Researcher: The target is a hemerythrin-like domain-containing protein from Myxococcota: MGLRAKFSEAHRRLEGVLDRLRRDEQQGSALASSFAMLDRSLRELFDEEEAYLLPRLRRTDPSEAAVLAGQHQALRARLAALRALVTAPIEGSPRGLLVADLMGELAAELRLHRERKEGFLYPWAEQHLGRYLTDSLTPPPPPEDAAPSLTRAAE

The starting design is a 69-residue minibinder: MSEEDALLLIAFVLKARANVKDEKVREIIRAIEEGSITLDEAYRRVKELRGISRRALRIVDLTYREAKA

The predicted pose of the binder on its target:
Amino acid sequence: MGLRAKFSEAHRRLEGVLDRLRRDEQQGSALASSFAMLDRSLRELFDEEEAYLLPRLRRTDPSEAAVLAGQHQALRARLAALRALVTAPIEGSPRGLLVADLMGELAAELRLHRERKEGFLYPWAEQHLGRYLTDSLTPPPPPEDAAPSLTRAAE
Amino acid sequence: MSEEDALLLIAFVLKARANVKDEKVREIIRAIEEGSITLDEAYRRVKELRGISRRALRIVDLTYREAKA
Repeated sequence: MGLRAKFSEAHRRLEGVLDRLRRDEQQGSALASSFAMLDRSLRELFDEEEAYLLPRLRRTDPSEAAVLAGQHQALRARLAALRALVTAPIEGSPRGLLVADLMGELAAELRLHRERKEGFLYPWAEQHLGRYLTDSLTPPPPPEDAAPSLTRAAE
Repeated sequence: MSEEDALLLIAFVLKARANVKDEKVREIIRAIEEGSITLDEAYRRVKELRGISRRALRIVDLTYREAKA
């Protein structure tokens, strides 16, 4: 399986997890737990792209790299808002309506973001980086947002 | 729904669906978080905001009504 397929399939799988969350209408601690897993997995995917793909894209297409980084920032903001809401001790049907609205917007934003990456970043990375990155991506490290010394300044 | 929960949910709507760089929006959020605003006053101020979507206002309207029921 090539680099393009790996990233695209991971993204589509996580979108499917989000779609299931939107259908199941979980509440309370069950919703918070399910969303936390999705939230972490999405942030790890974005972190991996920002560590290994975007620095190299920035050398040849800094404008597209900036657009994708901006989309990651907006998606992270949406995830943070949902994380705060689903962990808040609030009851009632209007809370559920806001959760549903924000998850729907997240799903739409993720789809458009994925389609943009499938249209350029992933094919470009496969063509220009595939052999270089295949070995470094095969043994994925444990999820960690706070280990910059291992990845510092690689570009 | 308690008035305290309704106020908190209104703050979430504003943080997620309004322009948080707008001073009027930030003032309402701050007042809710400080406990210095009533539900009636927060609701009134939100209804006067410009640039907040119809969908967001509908959630605020339902929140207010459930707290008053």

How does it sit?

Modeller: All structures and binding changes here are computed, not measured. Residues numbered 78 and above are the target's. From binder helix 1, Leu8 and Phe12 cover target loop residue Ile90, Leu9 meets Pro94 and Arg95, and Val13 and Ala16 touch Leu98 and Leu102. From helix 4, Ile59 meets Leu97 and Leu98, while Leu62, Thr63 and Glu66 surround Pro94. Arg17 and Arg55 form salt bridges to the target.

Researcher: Is Arg17Met with Arg55Glu expected to enhance or reduce affinity?

Modeller: To reduce it greatly, with no reliable pose. Arg17 paired with the target's Asp101 and Glu105, and Arg55 with Asp101. Removing both positive charges and adding a negative one probably makes this acidic patch repellent.

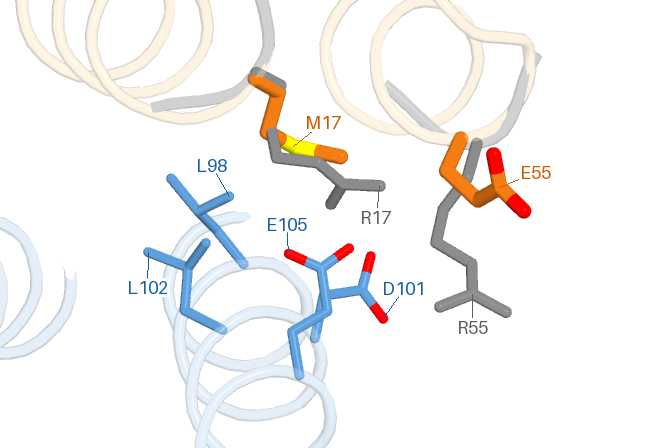
Arg17Met and Arg55Glu on the earlier pose near Asp101 and Glu105, with old side chains gray, new ones orange and target residues blue. The close-ups each come from a single predicted structure, whose polar contacts are dashed; a bond that most other predictions lack is treated as absent in the text.

Researcher: Is the Leu9Val, Arg55Gln mutant a weaker or stronger partner?

Modeller: Far weaker, the prediction says, and its placement is uncertain. Shorter valine may not reach Pro94 and Arg95, and neutral glutamine cannot keep the salt bridge to Asp101.

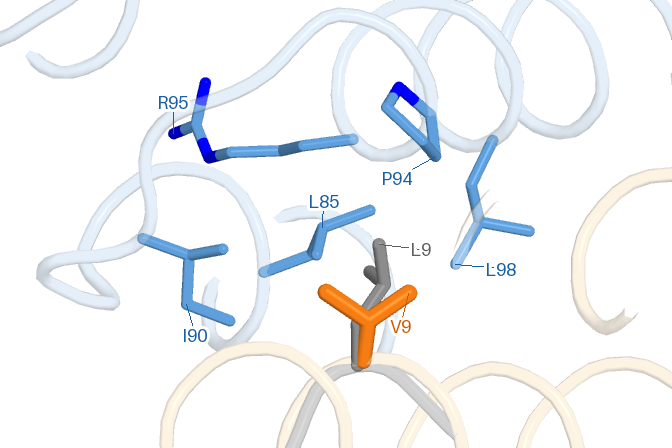
Leu9Val on the earlier pose, near Pro94 and Arg95.

Researcher: Does Phe12Ile with Thr63Lys reduce affinity?

Modeller: Yes, sharply, in the model, which finds no convincing arrangement. Phe12's ring spanned Ala84, Leu85, Ala88 and Ile90, and Thr63 rested on Pro94. Branched isoleucine or long, charged lysine may fit poorly.

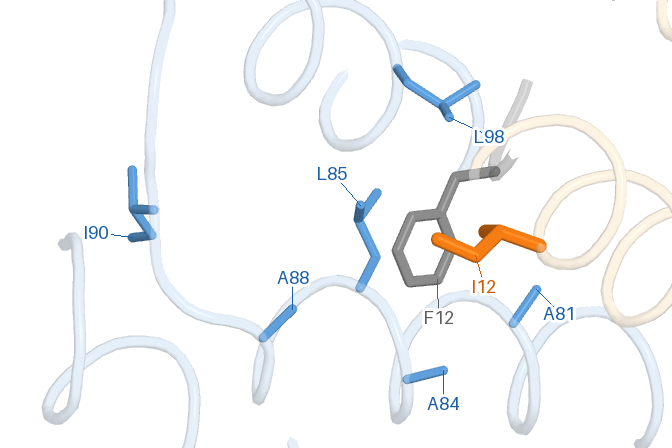
Phe12Ile near Ala84, Leu85, Ala88 and Ile90.

Researcher: Does the Val13Met, Leu62Trp mutant bind less well than the running best?

Modeller: Yes, it is predicted to bind much less well. Met13 still meets Leu98, and Trp62 adds Leu97 to its Pro94 contact, but Glu66 loses its hydrogen bond to Ser93. The extra bulk may shift the fit.

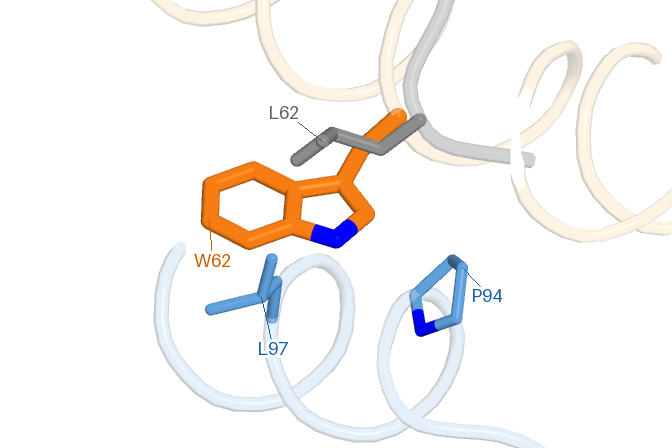
Leu62Trp beside Pro94 and Leu97.

Researcher: Should Met1Tyr with Arg17Tyr enhance or reduce affinity?

Modeller: A large reduction is expected. At the binder's tip, Tyr1 lies against Glu91 and Pro94, which methionine only grazed. Tyr17 touches Leu98 and Leu102 and hydrogen-bonds to Asp101, but both its predecessor's salt bridges are gone. Arg55 picks up Glu105, apparently without compensating.

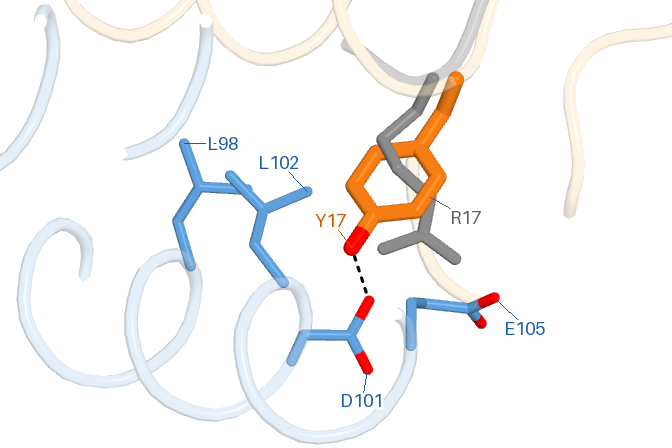
Arg17Tyr among Leu98, Asp101, Leu102 and Glu105.

Researcher: Is the Asp5Asn, Thr63Pro mutant weaker or stronger?

Modeller: Much weaker, it appears, with no dependable computed pose. Asp5 only brushed Pro89 and Ile90. Proline, lacking a backbone NH, may distort helix 4 where it meets Pro94.

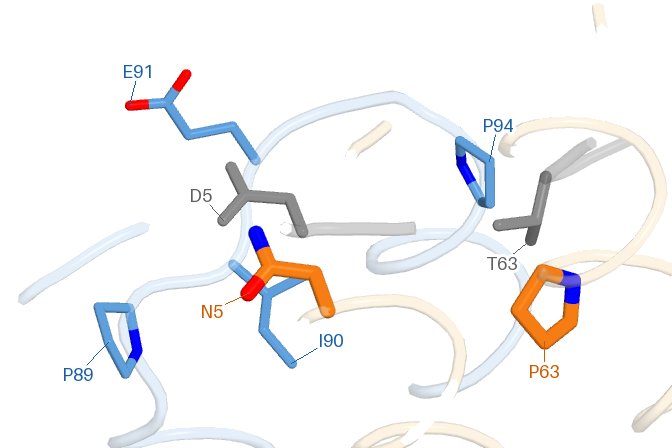
Asp5Asn and Thr63Pro near Pro89, Ile90 and Pro94.

Researcher: Does Met1Val with Glu66Met lower affinity?

Modeller: Yes, a steep fall is predicted, and the docking is unresolved. Met1 had little contact to lose, so I suspect position 66, where methionine cannot reproduce glutamate's hydrogen bond to Ser93.

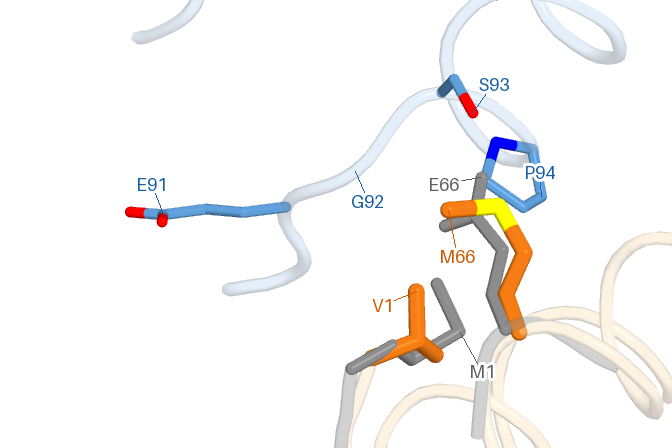
Glu66Met and Met1Val near Glu91, Ser93 and Pro94.

Researcher: Does the Ala16Val, Arg58Glu mutant bind less well than the running best?

Modeller: No, it is predicted to bind better and becomes the running best. Valine touches Leu102 as alanine did, and position 58 on helix 4 has no lasting target contact either way. Asp5 gains Ile90, but Ile59 loses Leu97 and Arg17 nears the like-charged Arg78. These contacts don't explain the gain.

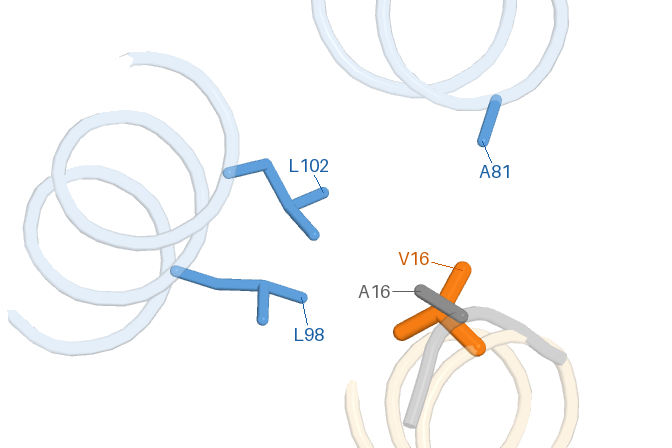
Ala16Val near Ala81, Leu98 and Leu102.

Researcher: Is Met1Leu with Leu9Gln expected to enhance or reduce affinity?

Modeller: To reduce it heavily, leaving no credible pose. Met1 now rested on Pro94, and Leu9 on Ile90, Pro94 and Arg95. Polar glutamine probably suits that largely hydrocarbon surface poorly.

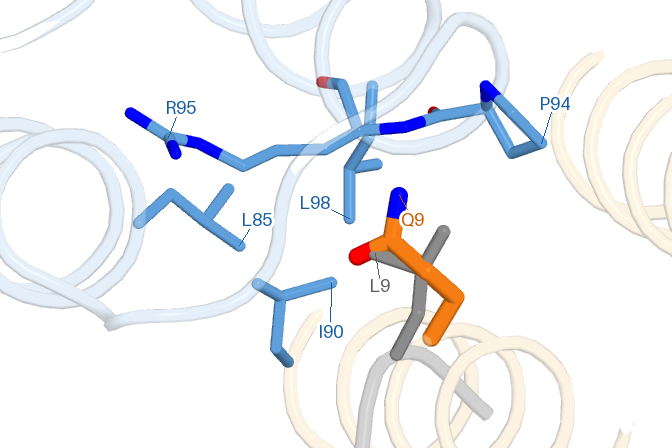
Leu9Gln among Ile90, Pro94 and Arg95.

Researcher: Is the Leu8Lys, Phe12His mutant a weaker or stronger partner?

Modeller: Stronger, by prediction, so both swaps carry forward. Lys8 keeps the Ile90 contact, plausibly through its hydrocarbon stem. His12 keeps Ala84 and Leu85 but gives up Ala88 and Ile90. Polar groups may suit this edge, though neither swap can be credited alone.

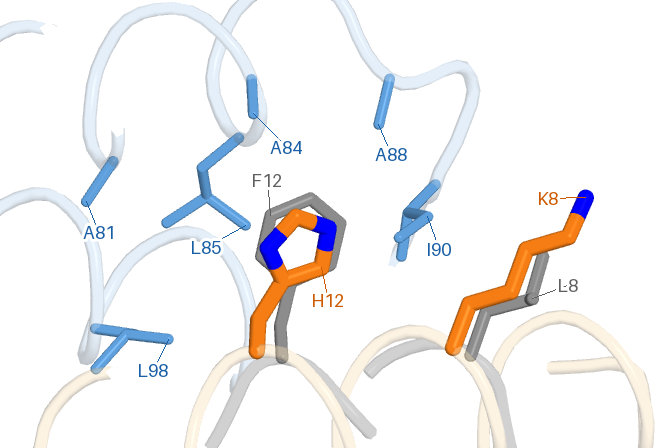
Phe12His and Leu8Lys near Ala84, Leu85 and Ile90.

Researcher: Does His12Leu with Arg17Met reduce affinity?

Modeller: Yes, computed affinity drops a long way. Leu12 holds Leu85 but loses Ala84. Met17 escapes Arg78 but forfeits the Glu105 salt bridge and only skims Leu98 and Asp101. Val13 regains Leu98, seemingly too little to offset that.

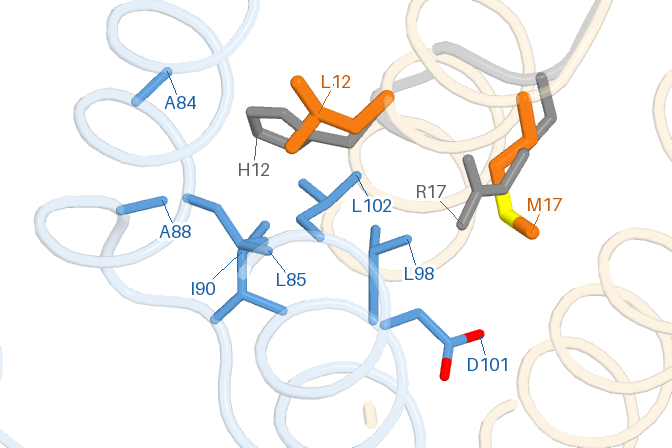
His12Leu and Arg17Met near Leu85, Leu98 and Asp101.

Researcher: Does the His12Phe, Arg17His mutant bind less well than the running best?

Modeller: Yes, far less well in the model. Phe12 keeps Ala84 and Leu85 and adds Leu98, which Val13 also meets. Shorter, mostly neutral His17 hardly reaches Asp101 or Glu105. Since phenylalanine served in earlier designs, the missing salt bridge is the likelier cause.

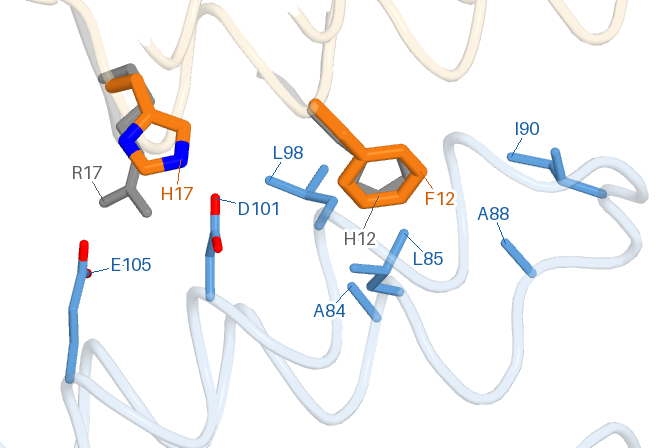
His12Phe and Arg17His near Leu85, Leu98, Asp101 and Glu105.

Researcher: Should Val16Ala with Arg17Lys enhance or reduce affinity?

Modeller: It is expected to enhance it, and this mutant becomes the running best. Ala16 keeps Leu102, and Val13 recovers Leu98. Arginine bridged only Glu105 and sat near Arg78, whereas Lys17 bridges both Asp101 and Glu105 and lies against Leu102. Better-placed charge is a plausible reason, though the swaps came together.

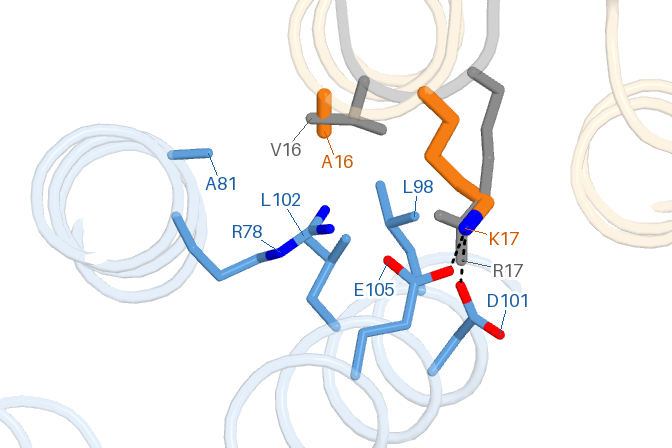
Arg17Lys and Val16Ala near Arg78, Asp101, Leu102 and Glu105.

Researcher: Is the Leu9Tyr, Ile59Leu mutant weaker or stronger?

Modeller: Far weaker, as modelled, with no trustworthy placement. Tyrosine may crowd Leu9's niche among Ile90, Pro94 and Arg95, and leucine's different branching may disturb Ile59's fit on Leu98.

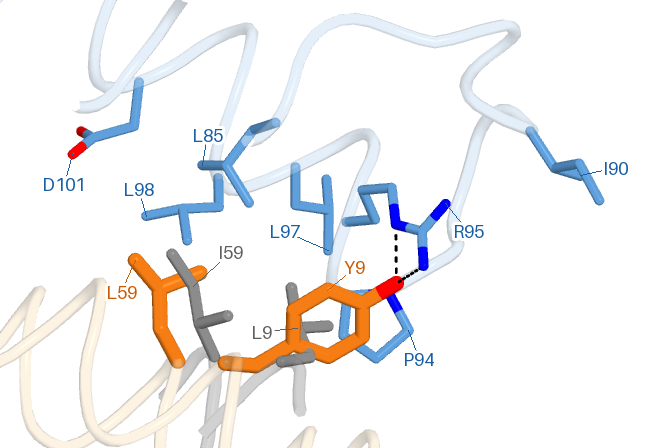
Leu9Tyr and Ile59Leu near Ile90, Pro94, Arg95 and Leu98.

Researcher: Does Ile59Asp with Thr63Phe lower affinity?

Modeller: Yes, drastically, by prediction, and the pose is in doubt. Aspartate would put negative charge against Leu98 and near Asp101, while phenylalanine may be too large for threonine's place on Pro94.

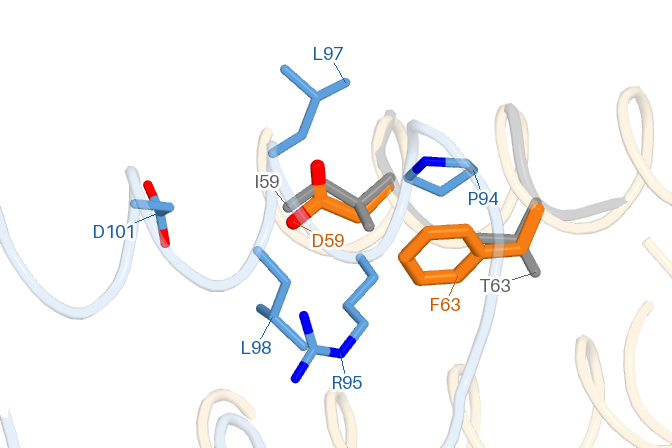
Ile59Asp and Thr63Phe on the earlier pose, near Pro94, Leu98 and Asp101.

Researcher: Does the Ala16Glu, Leu62Trp mutant bind less well than the running best?

Modeller: Yes, much less well is the expectation, with no settled pose. Glutamate brings charge to Ala16's nonpolar contact with Leu102, and tryptophan may again crowd Leu62's spot on Pro94.

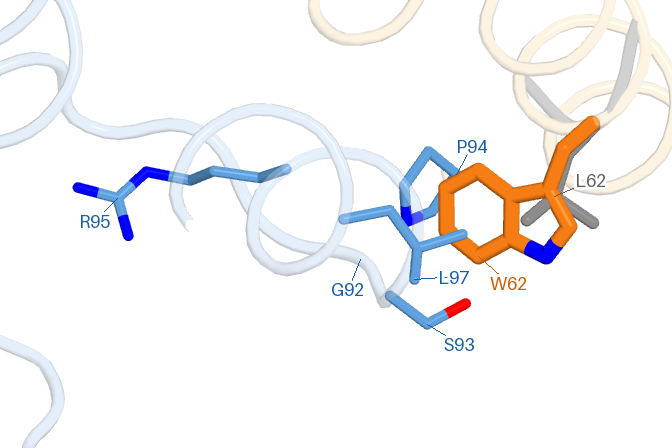
Leu62Trp on the earlier pose, near Pro94 and Leu97.

Researcher: Which design is best overall?

Modeller: The one carrying Leu8Lys, Phe12His, Arg17Lys and Arg58Glu, with a confidently modelled interface and far better predicted binding than the start: MSEEDALKLIAHVLKAKANVKDEKVREIIRAIEEGSITLDEAYRRVKELRGISRRALEIVDLTYREAKA

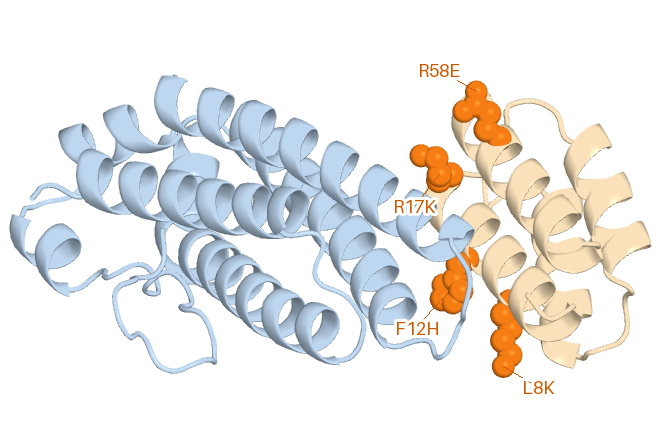
The final complex, target pale blue and binder pale orange, with side chains that differ from the start as orange spheres.

Researcher: What does this target want from a binder?

Modeller: The predictions favor positive charge at binder positions 17 and 55, facing the target's Asp101 and Glu105. They favor modest nonpolar side chains along Pro94, Leu98 and Leu102: Leu9, Val13, Ile59, Leu62, and alanine or valine at 16. Thr63 fits against Pro94, and Glu66 supplies a hydrogen bond to Ser93. The edge by Ala84, Leu85 and Ile90 accepts polar His12 and Lys8.

Because swaps came in pairs, individual effects remain inferences. Still, the predictions argue against neutralizing 17 or 55, putting acids against the target's leucines, introducing proline into helix 4, or crowding Pro94 with large aromatics.